# Designing a minibinder for a pyridoxamine 5'-phosphate oxidase family protein

The target is a pyridoxamine 5'-phosphate oxidase family protein from a Chloroflexota bacterium.

Target sequence: MTSPRAGRPHMPGYGIATGQEGILPWEWAQKRLENTRNYFVVSSRPDGRPHVMPVWALWLDGLLWFSTARTSTKARNLLANPQISVAVEHGDEAVILEGTAIVEEDHDVLEPVWAAYKAKYEWDVTGESMFFVTPRLVFAFIESSEQFAATATRWRFL

Starting binder: MSIKEYFSKKDELMKIARNVDKASKEEIERGLKLYEELSSDFEFDNGEVEIKQAAEKLIEKLKQ

The predicted pose of the binder on its target:
């Protein structure tokens, strides 16, 4: 699996470091994407107003998986516009993912996803279709006066 | 409700539902109350599959 390209977020006025020293390794973000219990998903309504709701989600093989009812506001938004942002619930070690969300319905593809979801949450969603999020950008921030500017990191995919 | 209340209520509902076979009637009724509170908050518009599945298991157990 190819690692994303690491760099710095564009945040003029925040004193973000310009060099490579202090850039967080991709494994730092992956660990948080794997181990977080609740995630906030952001979608766009047809009129452009944002919608933010928590989900349970699974980071597996470079994708973020979640299940939601097709009638939910988030599902209807994402079916119309697949652009999504996802934040882990922790603000002090923030990981923010931007990408696209597509529904997977193929049970052969979903079998290992359902199994891993059950292992993570001790709840079986076998038979449910799921959205998968393909990341384009991931940001990481550590809330600390000593670390924020030095370690702020952006990973770019493709 | 607050985000903290949402997470707490969801975790409690799911814990009851995981153990539905051993749950008392009082625990099942508590779980269904939590589901009502979680699903009735129109501002959350919460379509979470696991919450609905949990409620269905609790309802099915009450029929036994």
């Amino acid at each position: 699996m190819t690692s994303p390209r690491a760099g710095r977020p564009h945040m003029p006025g925040y004193g973000i470091a310009t060099g490579q020293e202090g850039i967080l390794p991709w494994e730092w973000a992956q660990k948080r994407l794997e181990n977080t219990r609740n995630y906030f998903v952001v979608s766009s309504r047809p009129d452009g107003r944002p919608h933010v709701m928590p989900v349970w989600a699974l980071w597996l093989d470079g994708l973020l998986w979640f299940s939601t009812a097709r009638t939910s506001t988030k599902a209807r938004n994402l079916l119309a516009n697949p652009q999504i942002s996802v934040a882990v619930e922790h603000g002090d070690e923030a990981v923010i993912l931007e990408g696209t969300a597509i529904v997977e319905e193929d049970h052969d593809v979903l079998e290992p996803v359902w199994a891993a979801y059950k292992a993570k949450y001790e709840w079986d969603v076998t038979g449910e279709s799921m959205f998968f999020v393909t990341p384009r950008l991931v940001f990481a921030f550590i809330e600390s006066s000593e670390q924020f500017a030095a370690t702020a990191t952006r990973w770019r995919f493709l | 409700m607050s985000i903290k209340e949402y997470f707490s209520k969801k975790d409690e509902l799911m814990k009851i539902a995981r153990n539905v076979d051993k749950a008392s009637k009082e625990e099942i009724e508590r779980g269904l109350k939590l589901y009502e509170e979680l699903s009735s908050d129109f501002e959350f518009d919460n379509g979470e599959v696991e919450i609905k599945q949990a409620a269905e298991k609790l309802i099915e157990k009450l029929k036994q």

All structures and binding effects described here are computed predictions, not measurements.

## Design 1: K15E and S39T

Q: Binder K15 in helix 1 and S39 in helix 2 make no steady contact with the target. How do K15E and S39T compare with the start?

A: The pair is computed to be favorable, and this design becomes the running best. Neither new residue contacts the target steadily, although binder F44 now packs against target P54, and binder D45 against target H51 and M53. Any benefit is probably indirect and cannot be assigned to either mutation.

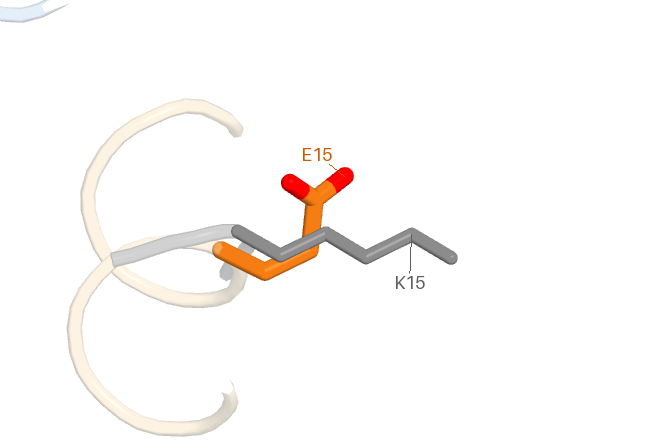
K15E has no target residue near enough to draw; in the close-ups, old side chains are gray, new ones orange and target residues blue. Throughout, dashed lines are the polar contacts of just the one model drawn; the description keeps to bonds found in a majority of the models.

## Design 2: D11E

Q: Binder D11, in helix 1, forms a salt bridge with target R37. What does lengthening it with D11E do?

A: D11E is computed to be favorable and is carried forward. E11 keeps the salt bridge and also packs against R37, while the contacts gained in design 1 disappear. The extra methylene may let the acid reach the arginine more comfortably.

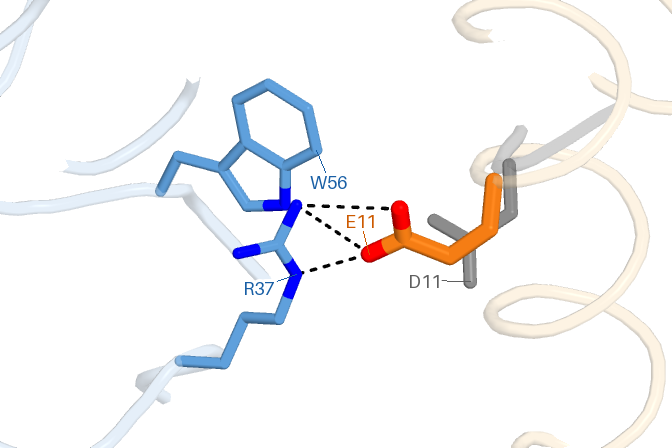
D11E with target R37 and W56.

## Design 3: I3V, K10F and E50W

Q: In helix 1, binder I3 rests on target F40 and K10 on target W56. In helix 3, E50 lies against target W56 and W123 and hydrogen-bonds to Y117. How do I3V, K10F and E50W fare?

A: Together they are computed to be strongly unfavorable, and no reliable binding pose emerges. Tryptophan may crowd the space around position 50 and cannot reproduce the carboxylate's bonding, but the other mutations could also contribute.

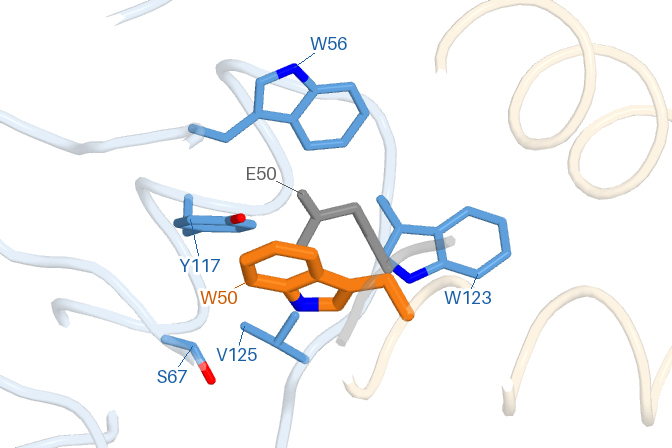
E50W with target W56, S67, Y117, W123 and V125.

## Design 4: A17L, R18K and E43D

Q: In helix 1, binder A17 touches target W123. R18 packs against target E122 and W123 and hydrogen-bonds to the backbone of Y121 and E122, despite sitting near the positive R37. Binder loop residue E43 forms a salt bridge with target R45. What follows from A17L, R18K and E43D?

A: This combination is computed to be highly unfavorable, leaving the binder's placement uncertain. Lysine keeps the charge but lacks arginine's broad hydrogen-bonding group, and leucine may be too large beside W123. Neither explanation is tested alone.

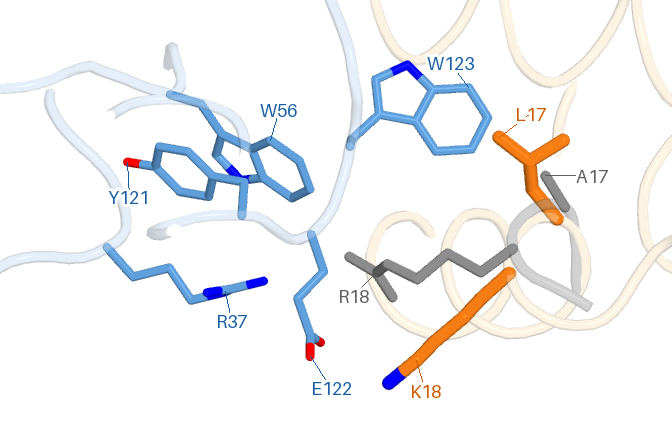
R18K and A17L, overlaid on the earlier pose, with target R37, Y121, E122 and W123.

## Design 5: F7Y, E48K and E50V

Q: Binder F7, in helix 1, sits against target N38, F40 and P54. Loop residue E48 grazes target P54 and K74, and E50 bonds to Y117 beside the two tryptophans. What is the effect of F7Y, E48K and E50V?

A: The effect is computed to be very unfavorable, with no dependable pose. Each mutation has a plausible cost: a hydroxyl in a largely nonpolar contact, a positive charge near K74, and a valine unable to bond to Y117.

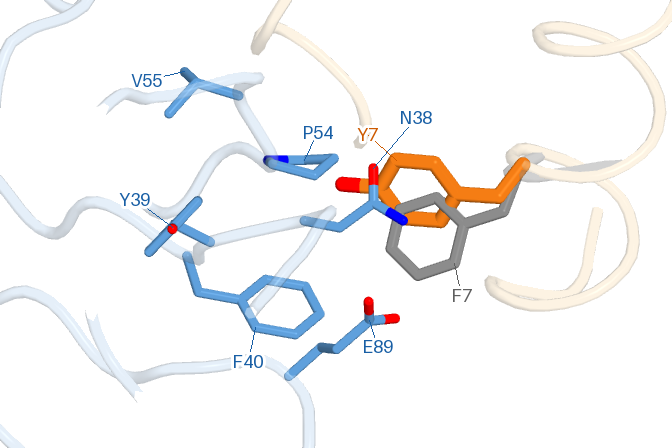
F7Y, overlaid on the earlier pose, with target N38, F40 and P54.

## Design 6: M14D, F42I and A54I

Q: Binder M14, in helix 1, lies against target W56 and W123. Loop residue F42 touches target M53, and A54 in helix 3 touches W123. How does the binder respond to M14D, F42I and A54I?

A: The set is computed to be strongly unfavorable, and the model cannot place the binder with confidence. Aspartate is a poor substitute for a greasy chain against aromatic rings, and isoleucine may not fit where alanine did.

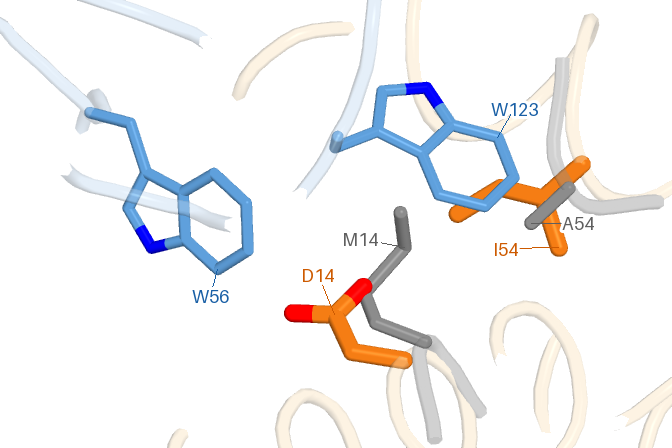
M14D and A54I, overlaid on the earlier pose, with target W56 and W123.

## Design 7: F42T, E43D and E48S

Q: In the binder's loop, F42 touches target M53, E43 pairs with target R45, and E48 brushes target P54 and K74. What comes of F42T, E43D and E48S?

A: These mutations are computed to be favorable, giving a new running best. T42 and S48 have no steady target contact, and D43 only skims M53. However, binder N46 gains hydrogen bonds to target K74 and the backbone of P54, while binder D45 stops packing against target S72 and T73. The loop may settle into a better arrangement, though no single mutation can take the credit.

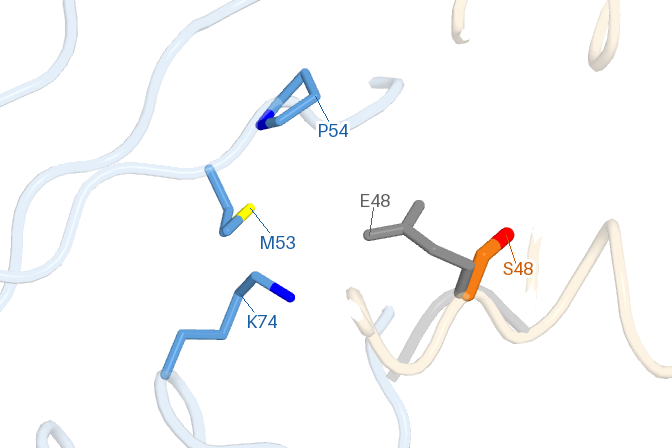
E48S with target M53, P54 and K74.

## Design 8: M14Y and N46T

Q: Binder M14 contacts both target tryptophans, W56 and W123. Loop residue N46 packs against target M53 and hydrogen-bonds to K74 and the P54 backbone. Where do M14Y and N46T lead?

A: The pair is computed to be highly unfavorable, and the pose becomes unreliable. Threonine may be too short to make asparagine's bonds. Tyrosine, like aspartate earlier, may also lack methionine's ability to mold itself to the rings.

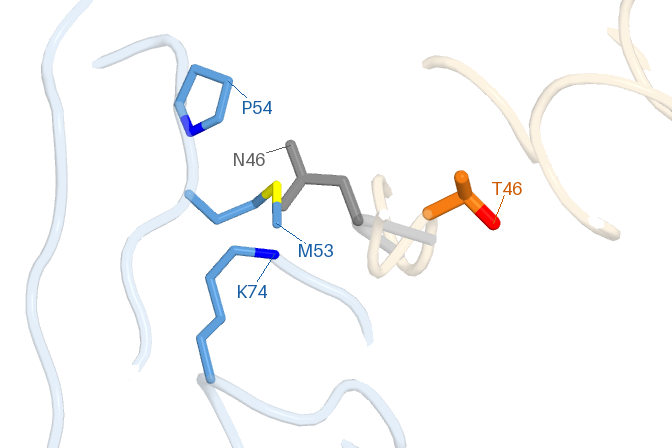
N46T with target M53, P54 and K74.

## Design 9: A17R, D43N and F44M

Q: Binder A17 touches target W123, D43 skims target M53, and loop residue F44 covers M53 and P54. What happens with A17R, D43N and F44M?

A: A large unfavorable change is computed, with no trustworthy pose. Arginine, like leucine, may overfill position 17, while methionine gives up the flat ring at 44. Their effects cannot be separated.

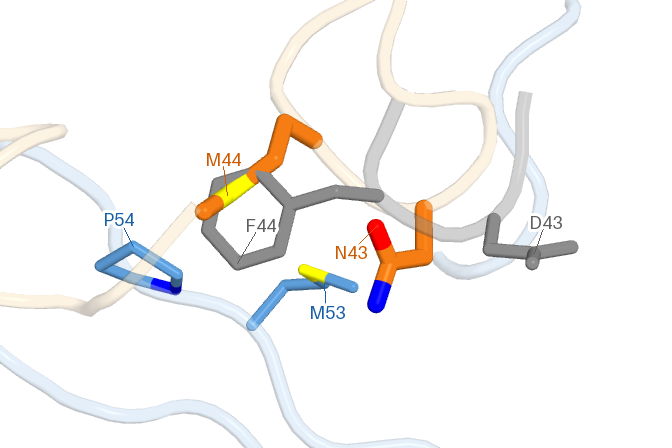
F44M and D43N, overlaid on the earlier pose, with target M53 and P54.

## Design 10: K10Y and R18E

Q: Binder K10 lies on target W56, and R18 bonds to the backbone of target Y121 and E122 close to R37. How do K10Y and R18E perform?

A: They are computed to be very unfavorable, and the binder has no well-defined placement. Glutamate might complement R37, but it cannot donate hydrogen bonds to backbone carbonyls and could repel E122. The ring at position 10 may add its own cost.

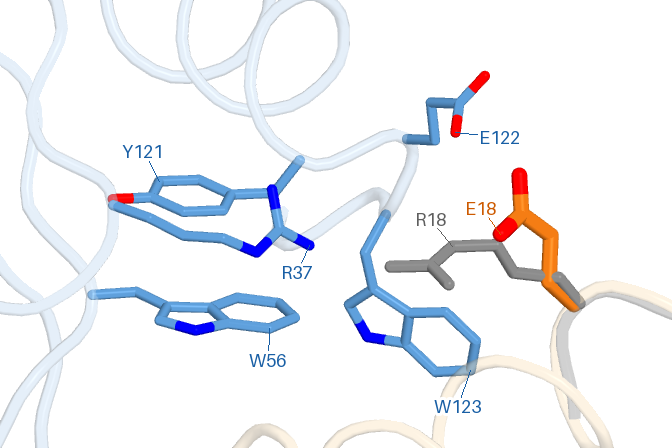
R18E, overlaid on the earlier pose, with target R37, Y121, E122 and W123.

## Design 11: Q53R

Q: Binder Q53, in helix 3, packs against target W123 and hydrogen-bonds to W123 and E128. What does Q53R do?

A: Q53R is computed to be unfavorable, so design 7 remains the running best. R53 forms a salt bridge with target E128, packs against W123, V125 and E128, and bonds to the backbone of D124 and T126. Yet the hydrogen bond to W123 is gone, and binder R18 stops packing against target E122. Those losses may outweigh the gains, a reminder that added contacts need not improve predicted binding.

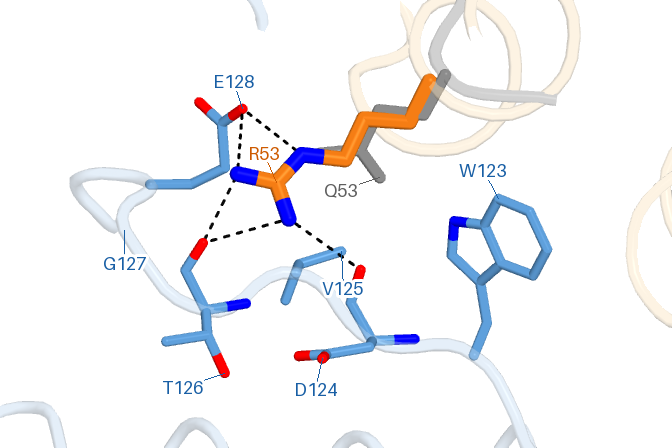
Q53R with target W123, D124, V125, T126 and E128.

## Design 12: V49A

Q: Binder V49, in helix 3, nestles against target S67, T68 and E128. What is the result of trimming it with V49A?

A: The smaller side chain is computed to be unfavorable. A49 still touches S67 and T68 but no longer reaches E128. Binder E50 also loses its bond to target Y117, although the backbone of binder D45 gains one to target H51. Valine's bulk may help seat helix 3.

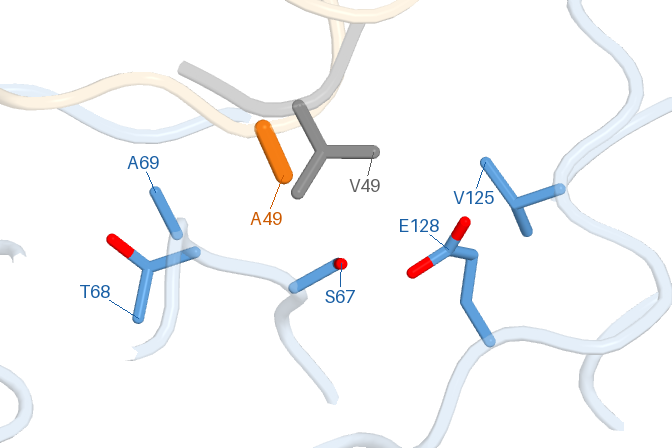
V49A with target S67, T68 and E128.

## Design 13: I3R

Q: In the running best, binder I3 packs against target F40 and P54. How does I3R fare?

A: On its own, I3R is computed to be strongly unfavorable, leaving no credible pose. This nonpolar patch probably suits isoleucine's shape better than a long, charged chain. The smaller valine in design 3 may also have filled it less well.

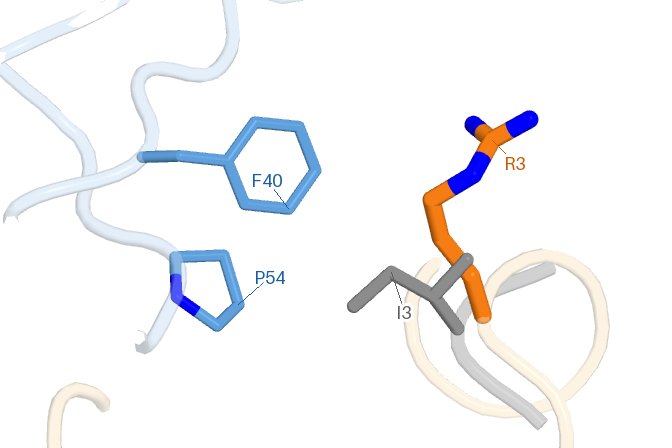
I3R, overlaid on the earlier pose, with target F40 and P54.

## Design 14: E11R, R18L and F44Y

Q: Binder E11 pairs with target R37, R18 bonds to the backbone of target Y121 and E122, and F44 covers target M53 and P54. What do E11R, R18L and F44Y bring?

A: Their combined effect is computed to be highly unfavorable, and the model finds no convincing pose. R11 would face a like charge, L18 cannot make side-chain hydrogen bonds, and Y44 adds a hydroxyl to a nonpolar contact. Any of these could matter.

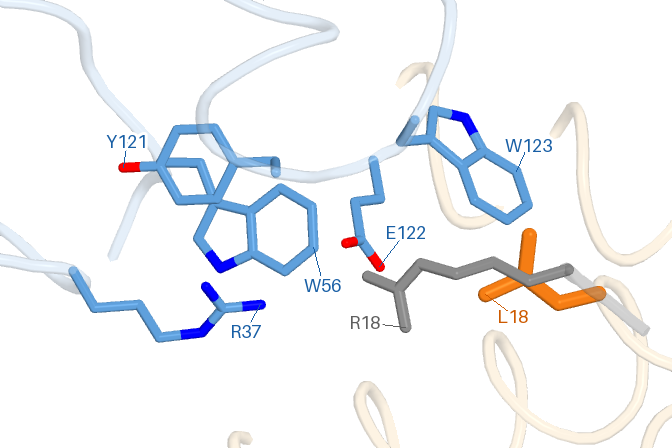
R18L with target R37, Y121, E122 and W123.

## Design 15: N46G, Q53H and K57I

Q: Binder N46 bonds to target P54 and K74, Q53 bonds to target W123 and E128, and K57 in helix 3 lies along W123. What about N46G, Q53H and K57I?

A: This design is computed to be very unfavorable, with an uncertain pose. Glycine removes the amide at 46, while histidine and isoleucine may fit W123 less well than the flexible chains they replace.

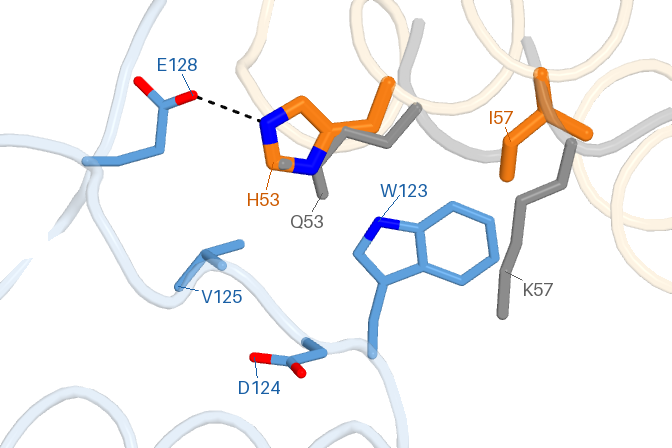
Q53H and K57I with target W123, D124, V125 and E128.

## Design 16: E11S, R18E and G47F

Q: Binder E11 pairs with target R37, and R18 bonds to the backbone of target Y121 and E122. Loop residue G47 uses its backbone to bond to target T68 and A69. How do E11S, R18E and G47F turn out?

A: The three are computed to be strongly unfavorable. S11 has no steady contact, E18 loses the backbone bonds and sits near the like-charged E122, and F47 keeps only the bond to T68. Binder I3 also leaves target P54, and the backbone of binder N46 loses its bond to target K74. The cost is probably spread over several sites.

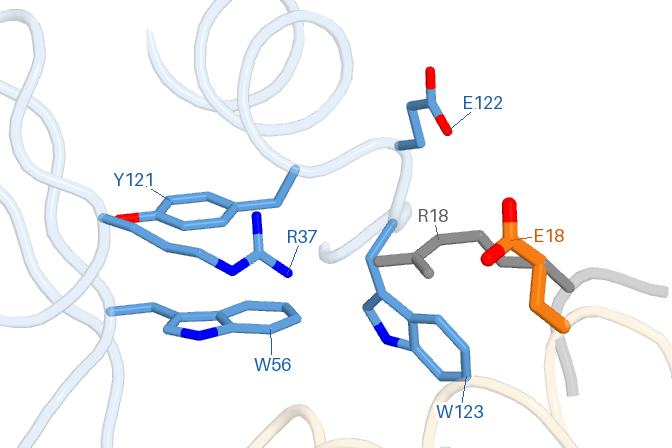
R18E with target R37, Y121, E122 and W123.

## Design 17: E50M

Q: Binder E50 packs against target W56 and W123 and hydrogen-bonds to Y117. What does E50M change?

A: This single mutation is computed to be highly unfavorable, and no reliable pose remains. Methionine has a similar length and could pack against the rings, so the missing carboxylate is the likely cause. The tryptophan and valine tried here lack that group too.

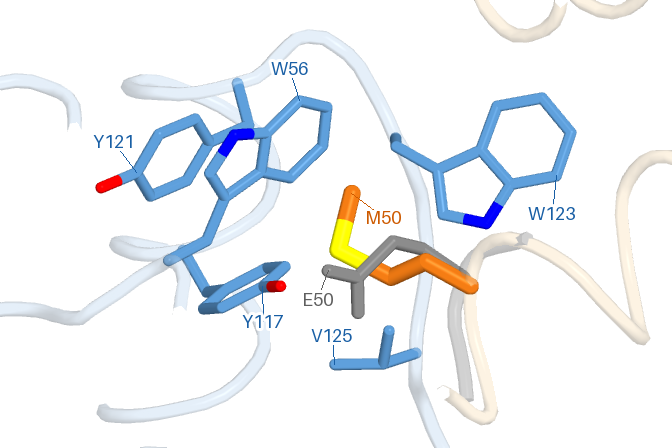
E50M, overlaid on the earlier pose, with target W56, Y117 and W123.

## The final design

Design 7 is the best overall, carrying D11E, K15E, S39T, F42T, E43D and E48S. It is computed to be far more favorable than the start, and its interface is predicted with confidence.

Final binder: MSIKEYFSKKEELMEIARNVDKASKEEIERGLKLYEELTSDTDFDNGSVEIKQAAEKLIEKLKQ

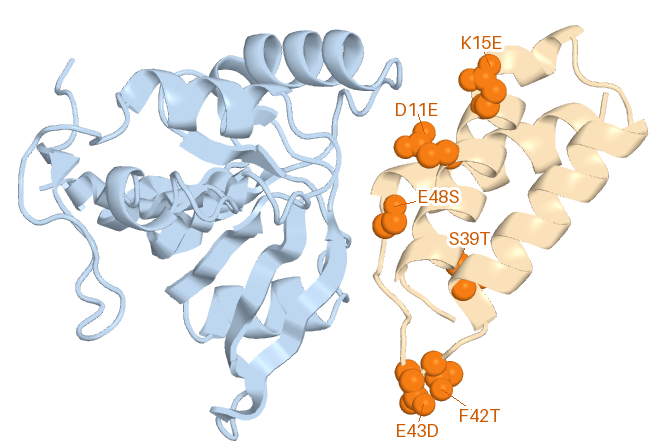
The whole final complex, with the target pale blue, the binder pale orange and side chains that differ from the start as orange spheres.

## What this target wants from a binder

The predictions favor close packing around target W56 and W123, supplied by binder K10, M14, A17, E50, Q53, A54 and K57. Single mutations support glutamate at 50 to bond to target Y117, glutamine at 53 for W123 and E128, and valine at 49 against S67, T68 and E128. They also support isoleucine at 3 on target F40 and P54, and glutamate over aspartate at 11 opposite R37.

Other preferences are less certain because they come from combined mutations. They include flexible methionine at 14, small residues at 17 and 54, and arginine at 18 for the backbone of target Y121 and E122. Binder F7 and F44 flank target P54, which Y6 also touches. In the binder's loop, the predictions favor N46 bonding to target P54 and K74, G47 bonding to T68 and A69, and the small polar set T42, D43 and S48.

The modelled results argue against arginine at 3 or 53, trimming position 49, and replacing E50 with a nonpolar residue. More tentatively, they discourage extra bulk against the target's tryptophans and like charges facing its R37 or E122.